# Fitting a nanobody to a Tepidibacillus beta-lactamase family protein

This site on a beta-lactamase family protein from Tepidibacillus poses a mixed chemical problem. Its helices and loops present acidic and basic side chains alongside a tryptophan and several aliphatic residues, so a binder has to cover nonpolar surface without leaving buried charges unpaired.

Target sequence: MELQGIVYTPDMVLGEKRKGLKICYVTDTRPINELIEFVSDSELLIAEGMYPTDDYLQKAEQNKHMLISEAAWLARKGNVKELWLTHFSPSLANPEEYIEQASAIFINTQMGEERKTISLRFPD

Starting nanobody sequence: QVQLQESGGGLVQAGGSLRLSCAASGYTFDDYRNGWYRQAPGKEREFVAAIFAFGVTNYADSVKGRFTISRDNAKNTVYLQMNSLKPEDTAVYYCAAREMFASPQRYWGQGTQVTVSS

Backbone model:
Amino acid sequence: MELQGIVYTPDMVLGEKRKGLKICYVTDTRPINELIEFVSDSELLIAEGMYPTDDYLQKAEQNKHMLISEAAWLARKGNVKELWLTHFSPSLANPEEYIEQASAIFINTQMGEERKTISLRFPD
Amino acid sequence: QVQLQESGGGLVQAGGSLRLSCAASGYTFDDYRNGWYRQAPGKEREFVAAIFAFGVTNYADSVKGRFTISRDNAKNTVYLQMNSLKPEDTAVYYCAAREMFASPQRYWGQGTQVTVSS
Repeated sequence: MELQGIVYTPDMVLGEKRKGLKICYVTDTRPINELIEFVSDSELLIAEGMYPTDDYLQKAEQNKHMLISEAAWLARKGNVKELWLTHFSPSLANPEEYIEQASAIFINTQMGEERKTISLRFPD
Repeated sequence: QVQLQESGGGLVQAGGSLRLSCAASGYTFDDYRNGWYRQAPGKEREFVAAIFAFGVTNYADSVKGRFTISRDNAKNTVYLQMNSLKPEDTAVYYCAAREMFASPQRYWGQGTQVTVSS
């Protein structure tokens, strides 16, 4: 199963000026520079953190996945408001142990979980 | 152009310490991961340690607790402090640099020999 990045941008300009809400979903990819603009200024980025450390960098390259640190770097470079990490490797017993590394790169990092919710508000 | 130059290798007795240095130029540390890899005779090059933005580091399991990677942005230099050395650490050590968000192009130094005698 292969998932691609999905952008949901309610880009509606009806009469008065209004900025849309942007949510990005990024999985099954290596971090490439085009992704930075793709996720730029998102209210929420949902991204994979398949592997925990650079020990797994070659495996991440071969399997087209990201390290936890790479997803956090993407969130930071894209100036997103919040990052949810998801799609951890089944062999990673305690992904929570690596969230602090991700938070050092991008402070608003959380674990993604099934049916997690967020309330978004249009800026005034 | 990215350029990397290692120094600090040599012969050391088991249990001893060495500090490797890698003078780097041609890039901004924040946009790159810097790392150390090593290659023993007849083996493939293997990961040792990496450092990237904000001081975030990670290590191969075989060196955790004994090796410390660090950097000095003012000197454009990456260091590997190697303590409690074992004969198994004998290898050519390579400094490496790679963009966080780019092609898989890796840049390598020429390597420095570390030999740990028993």

All structures and binding effects described here were computed, and none were measured. Numbering runs sequentially along each chain and follows no antibody scheme. Target residues are labelled as such, and all others belong to the nanobody, whose binding loops are CDR1, CDR2 and CDR3.

## CDR2 and the edge of CDR3

The first candidate, A53P/F54V, was predicted to benefit binding. In CDR2, proline kept alanine's contact with target W73, while position 54 left target W73 and R76 to rest against target I105. R98 also lost its packing against target E61. Proline may have stiffened the loop, and valine may have suited its aliphatic neighbour, but their contributions could not be separated. Both were carried forward.

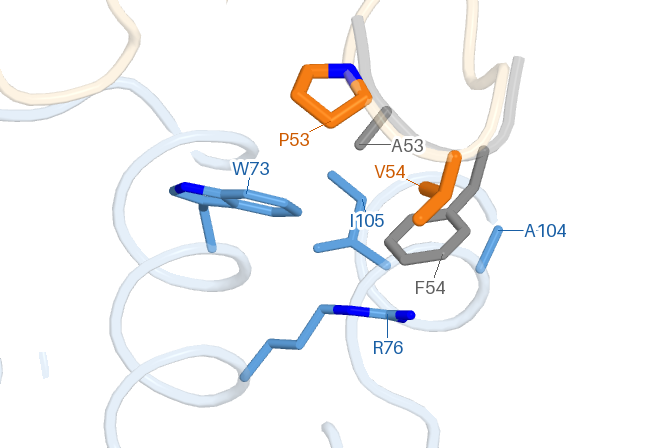
A53P/F54V is shown with old side chains in gray, new ones in orange, and target W73, R76, A104 and I105 in blue. Dashes in these pictures mark polar contacts in a single prediction; the text follows the consensus of the predictions, so the two can differ.

The computed effect of P104D, judged against the best design so far, was neutral. This CDR3 proline had only grazed target E61. Aspartate put a like charge near that glutamate, while V54 gained contact with target W73. Any repulsion was apparently small or offset, and proline stayed.

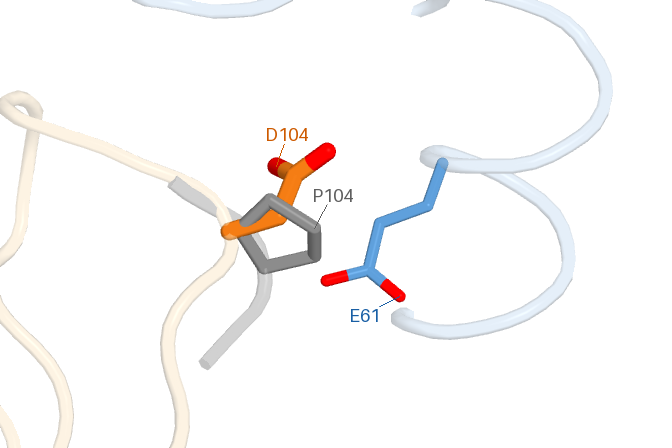
P104D is shown beside target E61.

## Acidic and nonpolar patches

The predicted outcome for R33T/A50M was a loss. In CDR1, R33 had formed salt bridges with target D54 and E70, whereas the short, neutral threonine made no lasting contact. Methionine in CDR2 touched target D54, as alanine had. Among other shifts, F52 left target D54, and R98 moved its salt bridge from target E61 to E70. Losing the R33 charge pairs was the likeliest cost, and neither substitution was kept.

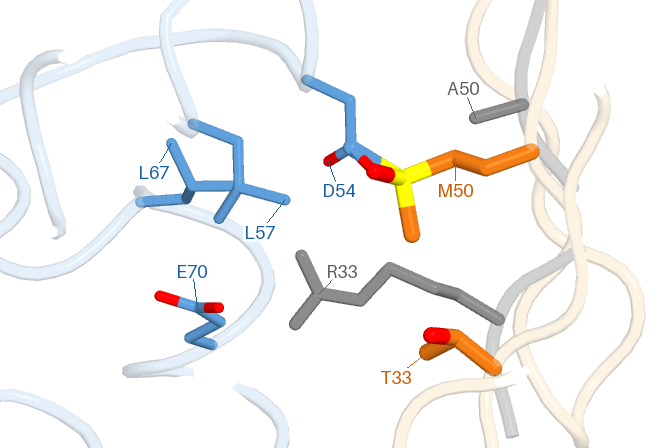
R33T/A50M is shown with target D54, L57, L67 and E70.

With F101Y/R106Y in place, modelled binding was weaker than for the best design so far. In CDR3, F101 had occupied a largely nonpolar patch formed by target P31, I32, N33, I36, W73 and L74. Tyrosine lost target N33 and L74, perhaps because its hydroxyl was awkward to bury. Y106 lay more fully against target L57 than arginine had, but it also removed a positive charge. The pair was dropped.

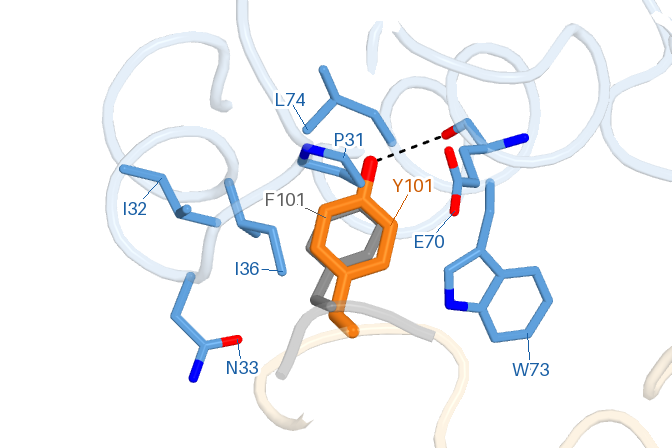
F101Y is shown among target P31, I32, N33, I36, W73 and L74.

The predicted effect of P53L/V54F was strongly unfavorable. P53 and V54 had contacted target W73 and I105, respectively, but this candidate could not be placed reliably on the target, so its contacts were unknown and it was discarded. Since the starting design had accommodated F54, suspicion fell on leucine or on having two bulky neighbours in CDR2.

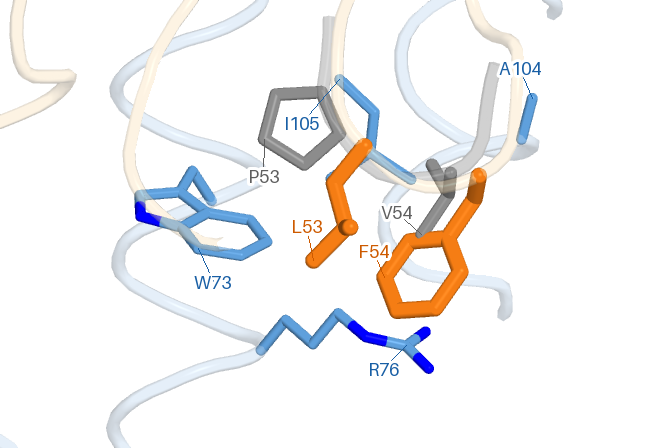
P53L/V54F is shown with target W73, R76, A104 and I105.

After A50L/F101Y, the nanobody was expected to hold on far more loosely than the best design so far. A50 had sat against target D54 and F101 in the nonpolar patch, and no dependable structure showed what replaced those contacts. Tyrosine at 101 and a larger residue at 50 had now each appeared in two rejected candidates, though never alone.

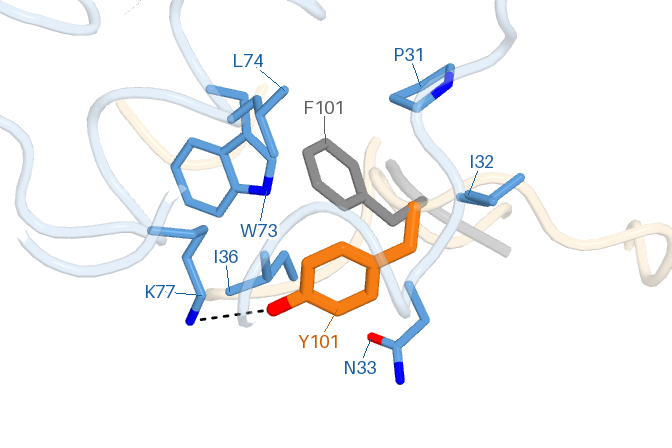
F101Y is shown near target P31, I36, W73, L74 and K77.

## The arginines and the rim

R33Y/R98H was predicted to be very harmful and was set aside. It replaced the arginines that had paired with target D54 and E70 (R33) and target E61 (R98, in CDR3). No convincing binding arrangement emerged. Tyrosine is neutral and histidine mostly so, which suggested that those salt bridges outweighed any repulsion between the arginines and nearby target R30.

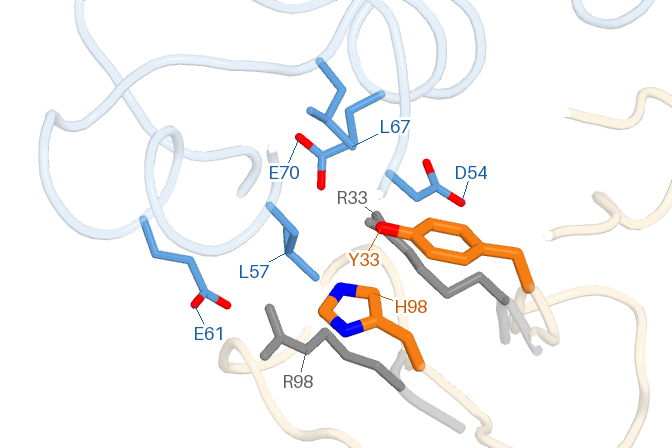
R33Y/R98H is shown with target D54, L57, E61 and E70.

The computed effect of V54A/R106K was a reduction in binding. Alanine gave up valine's contact with target I105 and only brushed target R76 and A104. Lysine found no stable partner, although R106 had itself only skimmed target L57. The lost nonpolar contact in CDR2 offered the simpler explanation, and both existing residues stayed.

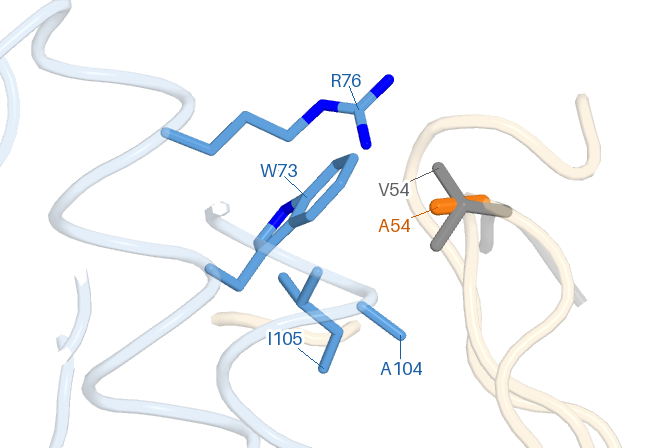
V54A is shown with target W73, R76, A104 and I105.

The predicted outcome for R33Y/P104V was a large loss, and the pair was rejected. The complex was too uncertain to interpret. However, P104 had made little contact and had tolerated aspartate, whereas every candidate lacking R33 had fared worse. That pointed to the missing salt bridges with target D54 and E70.

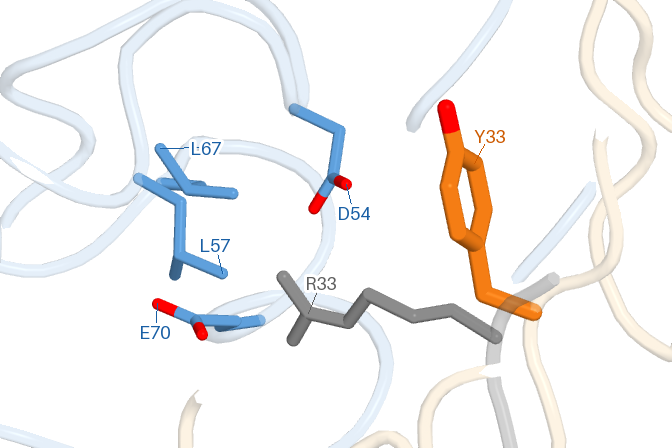
R33Y is shown with target D54, L57, L67 and E70.

## The CDR3 tip and the CDR2 flank

With F101L in place, modelled binding was stronger than for the best design so far. Leucine retained target P31, I36 and W73 while giving up target I32, N33 and L74, and neighbouring A102 gained a backbone-to-backbone hydrogen bond with target P31. The smaller side chain may have let the main chain settle into place, a reminder that touching more residues need not mean fitting better. L101 was carried forward.

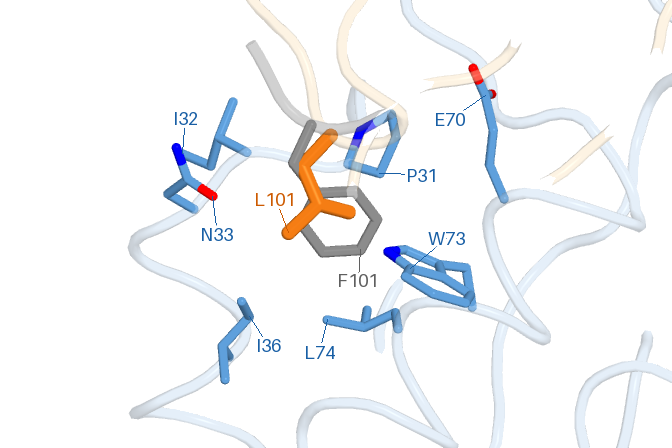
F101L is shown among target P31, I32, N33, I36, W73 and L74.

The computed effect of N58R/A102P was strongly unfavorable, and neither substitution was kept. In CDR2, N58 had touched target T53 and hydrogen-bonded to the backbone of target D54, while A102 had bonded to target P31. No trustworthy complex resulted. Arginine may have been too long for its place, and proline, which lacks an amide hydrogen and restricts the backbone, may have disrupted the CDR3 bond.

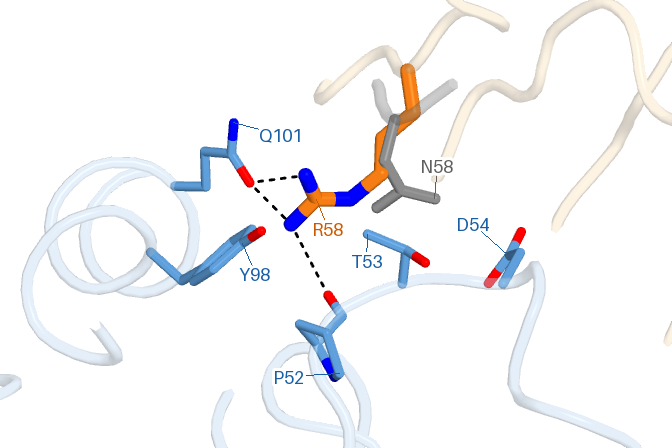
N58R is shown with target P52, T53, D54, Y98 and Q101.

After R98E/L101V, the nanobody was expected to hold on much more loosely, so the pair was discarded. Its position on the target was unresolved. Glutamate reversed the charge that had paired with target E61, plausibly turning attraction into repulsion. The shorter valine may also have struggled to reach target P31, I36 and W73.

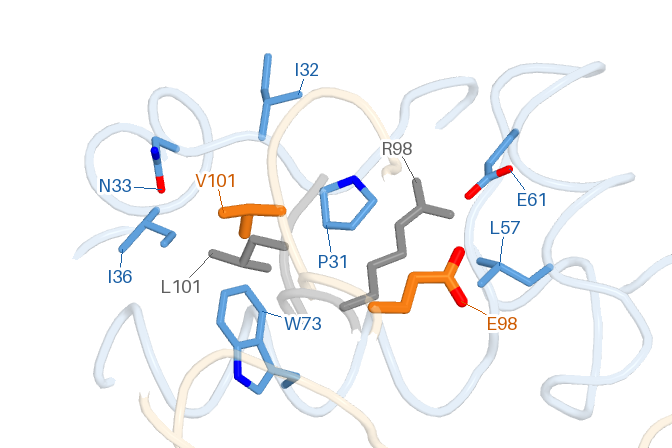
R98E/L101V is shown with target P31, I36, L57, E61 and W73.

L101M/A102W was predicted to be beneficial. Flexible methionine kept leucine's contacts and regained target N33. Tryptophan preserved the backbone hydrogen bond and spread across target R30, P31 and I32, where its broad ring could cover nonpolar surface and perhaps interact with the arginine's charge. Either substitution could have supplied the gain, and both were carried forward.

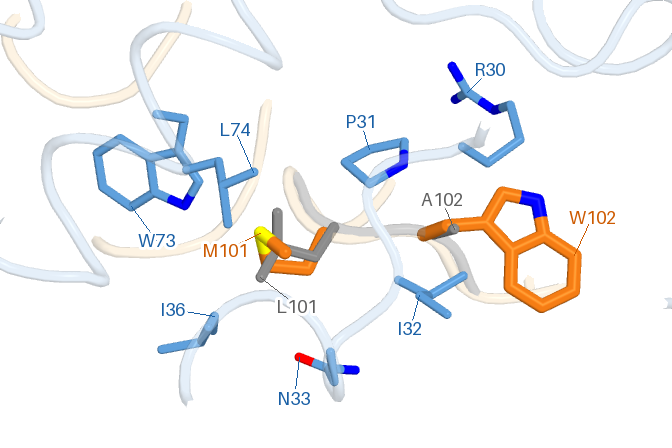
L101M/A102W is shown with target R30, P31, I32, N33, I36 and W73.

The modelled effect of V56L/M100K was a large reduction in binding. V56 in CDR2 had nestled against target Q101, A104 and I105, and M100 in CDR3 against target W73. Without a reliable new structure, the cause remained open: leucine may have crowded the helix, or lysine may have brought a charge into a nonpolar contact. Neither was adopted.

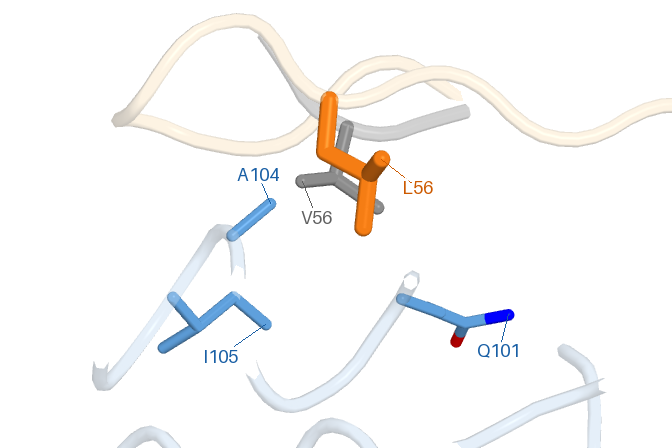
V56L is shown with target Q101, A104 and I105.

The predicted outcome for W102G/P104D, compared with the best design so far, was a wash. Glycine lost tryptophan's packing but kept the backbone bond to target P31. D104 formed a salt bridge with target R30, although it also lay against the like-charged target E61, and M101 exchanged target N33 for L74. The new charge pair may have compensated for the missing ring, or the ring may have contributed little. The pair was not retained.

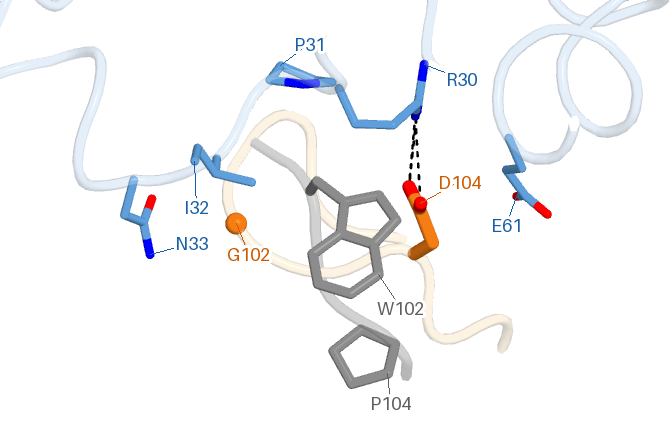
W102G/P104D is shown with target R30, P31, I32, N33 and E61.

## The whole interface

The best design overall carried A53P/F54V/F101M/A102W. It was predicted to bind far better than the starting nanobody, and its interface was modelled with confidence.

Final sequence: QVQLQESGGGLVQAGGSLRLSCAASGYTFDDYRNGWYRQAPGKEREFVAAIFPVGVTNYADSVKGRFTISRDNAKNTVYLQMNSLKPEDTAVYYCAAREMMWSPQRYWGQGTQVTVSS

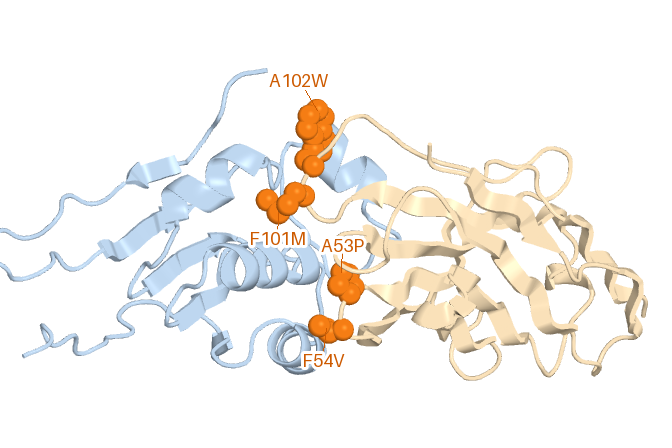
The final complex is shown with the target in pale blue, the nanobody in pale orange, and side chains that differ from the start as orange spheres.

The predictions favored arginines at nanobody positions 33 and 98, facing target D54, E70 and E61. In CDR2, they favored compact nonpolar residues, with P53 against target W73, and V54 and V56 against target I105. In CDR3, they preferred leucine to phenylalanine at 101, and methionine paired with W102 did better still. The backbone bond from 102 to target P31 accompanied both gains, while the ring was dispensable when D104 was present.

The changes to avoid, with the caution that each was tried only in a pair, were removing either arginine, enlarging A50, P53, V56 or N58, shrinking V54, and placing lysine at 100, tyrosine or valine at 101, or proline at 102.